Mutational analysis of a minibinder against a DUF2299 protein

The target is a DUF2299 domain-containing protein from Candidatus Woesearchaeota. Its site combines helices, strands and loops, and presents both hydrophobic and charged side chains.

Target sequence: MAASVEERFSYLKEWLIPYLKSKDAFERQIADISDEPFGIHVKYLSKDGFFIIEPKLSELPEILSRIPAPPKSQFTAIFFNTKENFKAALACWSELVKIRNLKMLFVNPKSETDTKWIVAPYVHTLICDEHSVSRGLKSMFAMVEALTDAGIGKIIKKGLKKE

Starting binder, 65 residues: MDDKEIRRWAEREVAKMKTRAEFIALYQALLDRALDRMARLGGVSEEYLEALRYVYRSEQRRFGN

In silico complex, binder last:
Amino acid sequence: MAASVEERFSYLKEWLIPYLKSKDAFERQIADISDEPFGIHVKYLSKDGFFIIEPKLSELPEILSRIPAPPKSQFTAIFFNTKENFKAALACWSELVKIRNLKMLFVNPKSETDTKWIVAPYVHTLICDEHSVSRGLKSMFAMVEALTDAGIGKIIKKGLKKE
Amino acid sequence: MDDKEIRRWAEREVAKMKTRAEFIALYQALLDRALDRMARLGGVSEEYLEALRYVYRSEQRRFGN
């Protein structure tokens, strides 16, 4: 059974907050975490982080333009690690690389290998040969087990203890 | 840590690494630091980018196709 947009959003948000807190366990830079329609806003001591949960990638530049971000801000878009999301990132690549402060996170919390992979499109174009961009991204995608819509539904239903 | 130190540090860390997961974690840490510097300082040095390239290419050489 496929999960609703709201169920996917809620699941990824509930995955994300502990993930961020765990990364911050030693440096203790997080001052505040607040809910937003797009995801969450994290105030760090010296910067702001805006985390956008499963946006439509073709609309991401417009979505980011509407966020009233201070000068020292970072944007992170969060997705389930699906073939569809990967193909969308490739299709939108030329626009994504224009966003200097964008990081993208692709997640499968139940993957037996790595549970996530990341890319910052702008930075990636500075470190990767333009002719090998697709091959490099395919390699990163392959490190994390891909999810289908049915697989996402199963993960979410287990988290709701309906098994 | 200055920019020359970040390159040397990355080289030392890669020399210790045996698994793809270790490389991915190092790459993610360096990427997060680079993005933080871009947000705070408006840019990142070429030496920092070379550290990212070194780790990325080392992972590809060892585990890539």

All structures are computed, and every reported effect rests on a model's assessment of the interface rather than on a measurement. Each round applies a mutation to the baseline, the best design so far.

Round 1 tests L31E in binder helix 2, best read as a downgrade to predicted binding. The leucine rests against target I118, V119, A120 and V123. Glutamate leaves I118 and hydrogen-bonds to target H124 and the A120 backbone, while binder D32 loses its salt bridge to target K23. The new bonds probably fail to repay the cost of placing a charge among nonpolar residues.

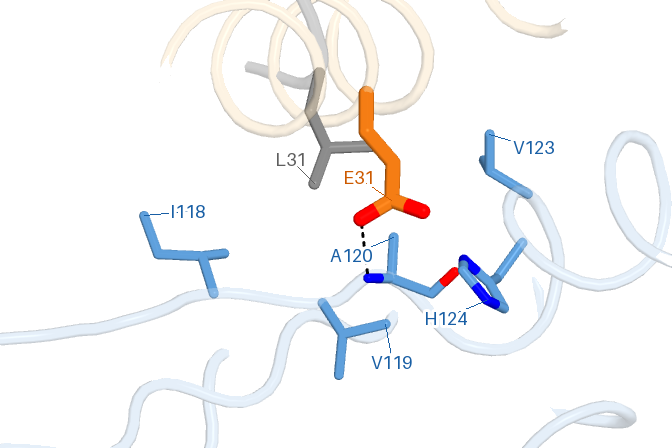
L31E, with the old side chain in gray, the new one in orange, and target I118, V119, A120, V123 and H124 in blue. Dashes in these pictures mark polar contacts in a single prediction; some don't hold up in repeat predictions, and the text doesn't count them.

Round 2 introduces L31W, a large predicted regression from the baseline. The leucine's hydrophobic contacts give way to a complex that cannot be modelled reliably. Tryptophan is also hydrophobic, so its bulk is the likely problem.

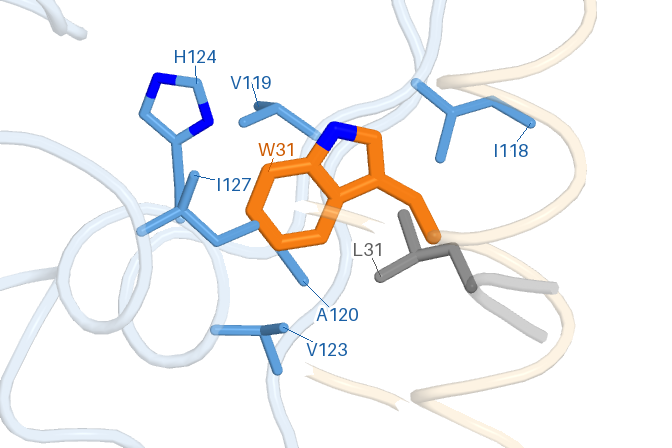
L31W beside target I118, V119, A120 and V123.

In round 3, the R40K substitution is neutral with respect to predicted affinity. Either side chain at this helix 2 position only grazes target S46 and K72, and the positive charge is conserved.

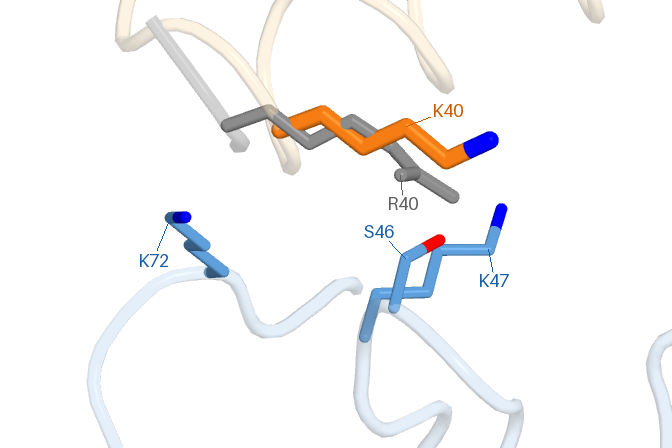
R40K with target S46, K47 and K72.

Round 4 tests Y27R in helix 2, a neutral mutation for modelled binding. Tyrosine lies against target I127 and M140, whereas arginine keeps only M140. Its long aliphatic stem may partly stand in for the ring.

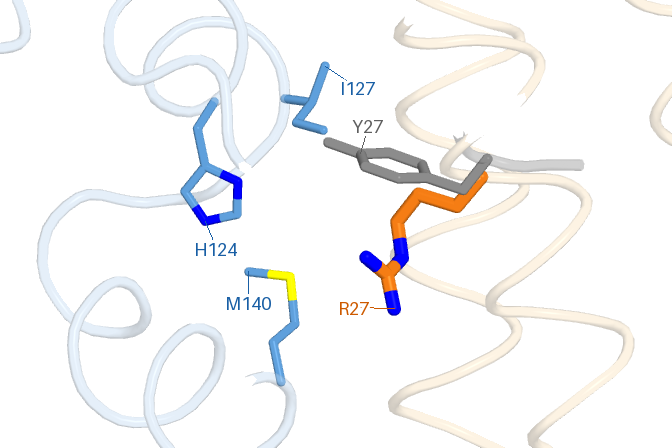
Y27R near target H124, I127 and M140.

Round 5 introduces Q60L in helix 3, with essentially no predicted change from the baseline. Glutamine skims target S139, and leucine skims R135 and G136. Neither forms a substantial interaction.

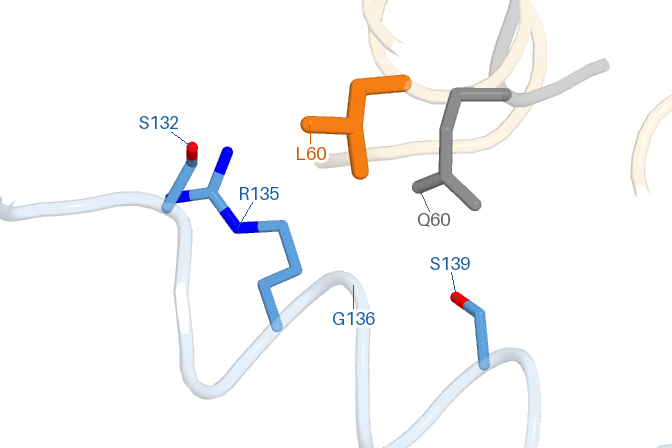
Q60L with target S132, R135, G136 and S139.

In round 6, the Q60E substitution enhances predicted affinity and becomes the baseline. In place of glutamine's marginal contact, glutamate lies against target R135 and forms a salt bridge with it. Because leucine brings no gain here, charge pairing is the likely cause. The interface also shifts: binder I24 gains target S139 and M140, binder L31 loses target A120 and V123, and binder R20 approaches the like charge of R135.

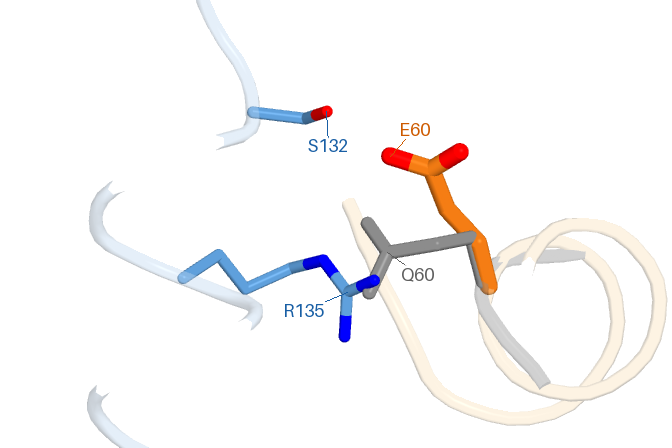
Q60E with target S132 and R135, the old binder overlaid on the new pose.

Round 7 applies L31W to this baseline, and it amounts to a severe downgrade to predicted binding. Leucine now contacts only target I118, yet tryptophan again leaves the binder without a dependable placement. The position appears to have little spare room.

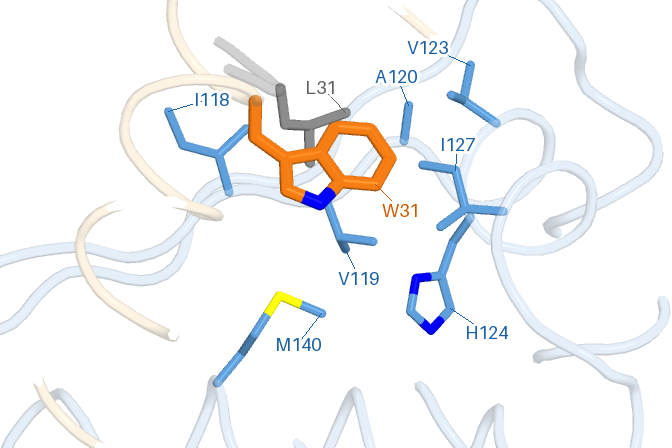
L31W with target I118, A120, V123, H124, I127 and M140.

Round 8 introduces L52Y in helix 3, a large computed regression. Leucine contacts target I127, and tyrosine keeps that contact while adding V123. Elsewhere, binder A39 loses target K47, and binder R40 loses its salt bridge to target E27. The local contacts do not explain the decline, although the larger ring may shift the binder away from those partners.

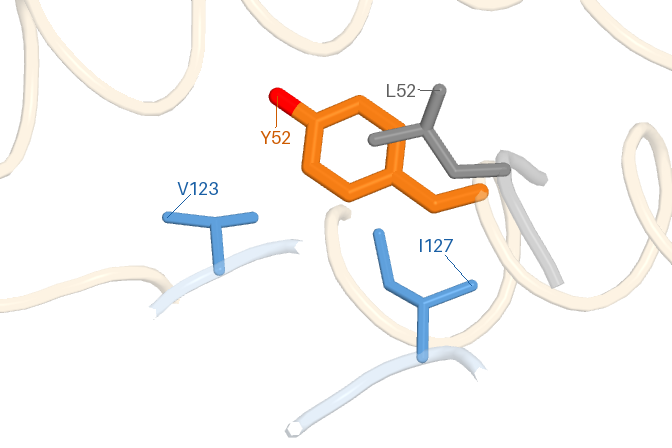
L52Y beside target V123 and I127.

In round 9, the I24N substitution in helix 2 leaves expected affinity about the same. Isoleucine covers target S139, M140 and M143, while asparagine retains M143 and hydrogen-bonds to target D114. The polar contact plausibly offsets the lost packing.

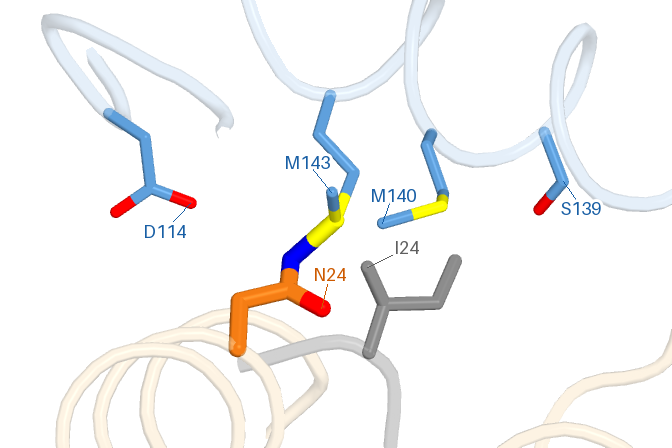
I24N with target D114, S139, M140 and M143.

Round 10 tests Q28V in helix 2, a major downgrade to modelled binding. Glutamine sits against target W117 and M143 and hydrogen-bonds to the I118 backbone. Valine offers only nonpolar contact with I118, and binder I24 also loses target S139 and M140. The short, branched side chain probably lacks both the reach and the amide that suit this strand.

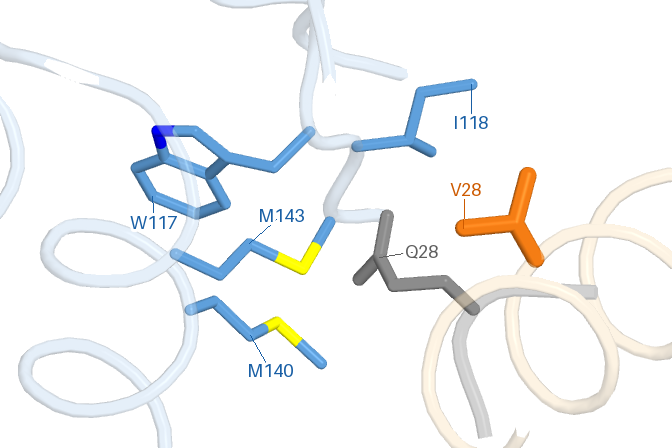
Q28V near target W117, I118, M140 and M143.

Round 11 introduces R53L in helix 3, which is predicted to fall far below the baseline. Arginine hydrogen-bonds to the backbone of target L126 and lies along I127, whereas leucine scarcely reaches I127. The salt bridge from binder R40 to target E27 also disappears. The backbone bond may help to hold the whole binder in position.

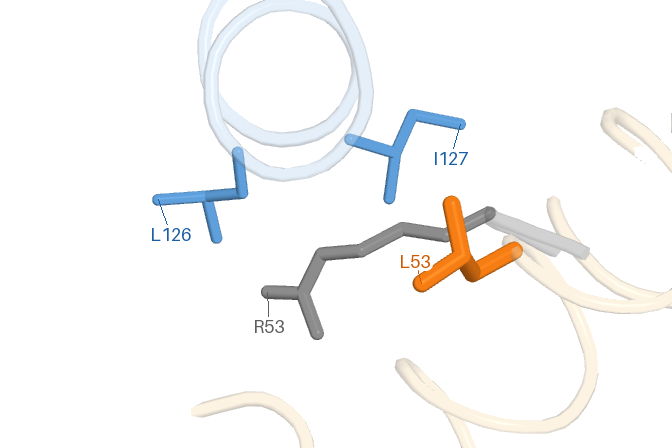
R53L beside target L126 and I127.

In round 12, the E60P substitution sharply reduces predicted affinity. The salt bridge and packing with target R135 are lost, and proline makes no lasting contact. Proline also lacks a backbone amide hydrogen, so distortion of helix 3 may add to the penalty.

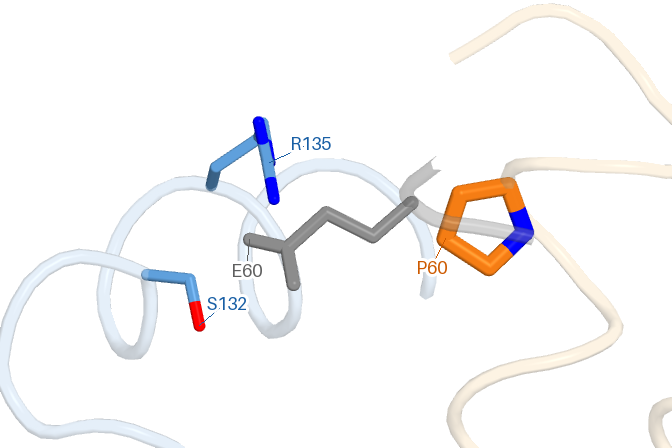
E60P with target S132 and R135.

Round 13 tests D36E in helix 2, a neutral mutation for computed binding. Aspartate forms a salt bridge with target K23, while the longer glutamate instead sits near negatively charged target E27. This exchange looks unfavorable, so the contacts do not account for the tolerance.

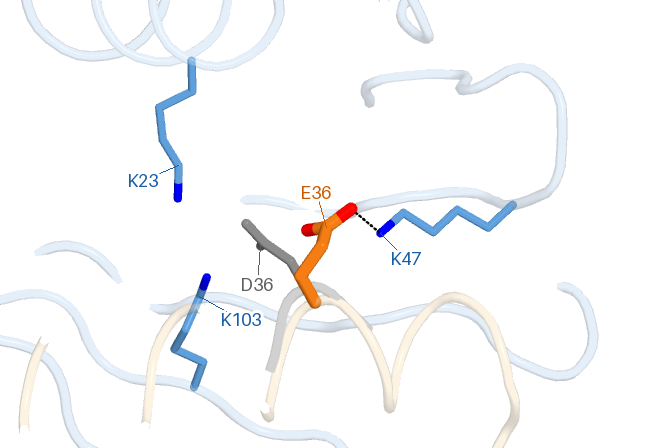
D36E near target K23, K47 and K103.

Round 14 introduces D32W in helix 2, and the prediction stays level with the baseline. Aspartate pairs with target K23 and K103 and touches I118. Tryptophan gives up the salt bridges and rests against target L105, K116 and I118, which suggests that packing can replace charge pairing here.

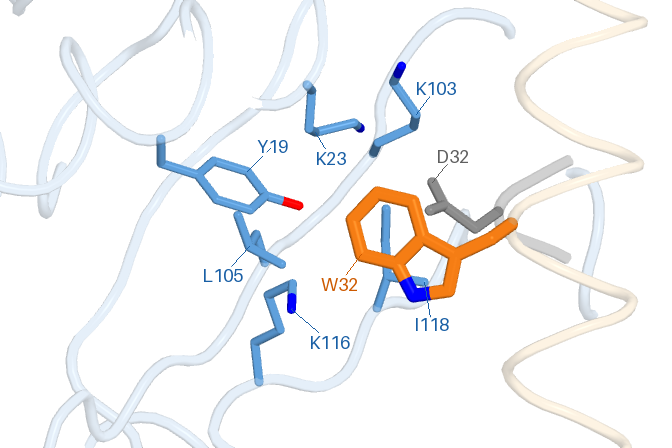
D32W with target K23, K103, L105, K116 and I118.

In round 15, the V44L substitution in a binder loop enhances predicted affinity and joins Q60E in the baseline. Valine has no persistent target contact, and leucine just brushes target V123. The extra hydrophobic reach may help, but so light a contact does not fully explain the gain.

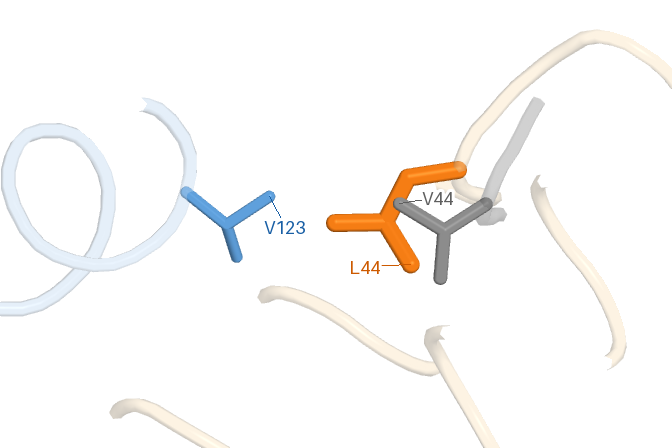
V44L beside target V123.

Round 16 tests Y56T in helix 3, which counts as neutral for predicted binding. Tyrosine contacts target H124, I127, C128 and G136 and hydrogen-bonds to the S132 backbone. Threonine only grazes I127 and C128. The contacts leave unexplained why this loss costs so little.

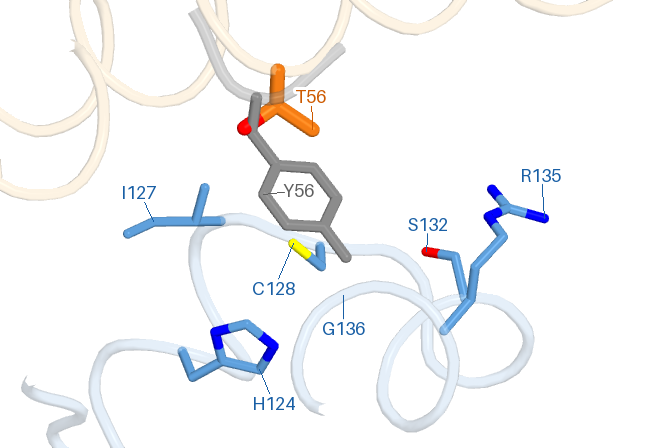
Y56T with target H124, I127, C128, S132 and G136.

Round 17 introduces M17A in a binder loop, with no appreciable predicted change from the baseline. Neither residue holds a contact with the target, consistent with a position outside the interface.

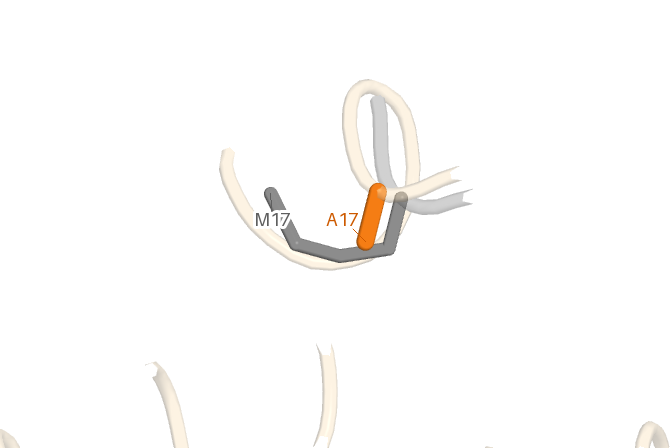
M17A, with no target residue close enough to be drawn.

The best design overall carries Q60E and V44L. It is predicted to bind far better than the starting binder, and its interface is modelled with confidence.

Final binder: MDDKEIRRWAEREVAKMKTRAEFIALYQALLDRALDRMARLGGLSEEYLEALRYVYRSEERRFGN

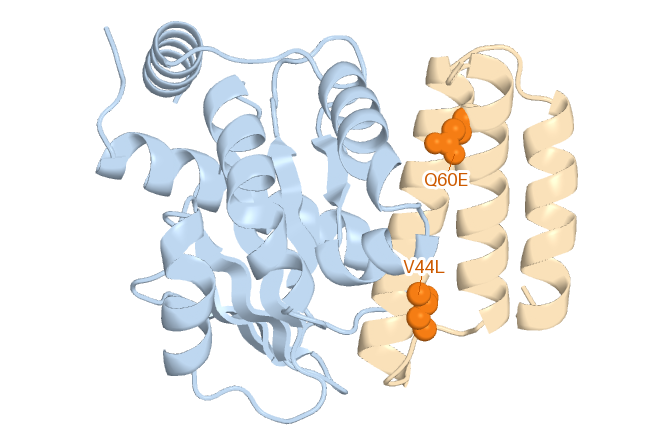
The final complex, with the target in pale blue, the binder in pale orange, and binder L44 and E60 as orange spheres.

Against this target, the predictions favor a binder that covers the hydrophobic surface around target I118, V123, I127 and M140 and secures it with specific polar contacts. On helix 2, they favor a moderately sized hydrophobic residue at position 31 and a glutamine at 28 that reaches the target I118 backbone. On helix 3, they favor leucine at 52 against target I127, arginine at 53 bonded to the target L126 backbone, and glutamate at 60 paired with target R135. Leucine is preferred to valine at loop position 44, for less evident reasons.

Binder positions 24, 27, 32, 36 and 56 contact the target but each tolerates the single replacement tested, so a contact alone does not mark a side chain as essential. The changes to avoid, on these predictions, are a negative charge at 31, tryptophan at 31 or tyrosine at 52, shorter nonpolar residues that remove the backbone hydrogen bonds from 28 or 53, and proline at 60.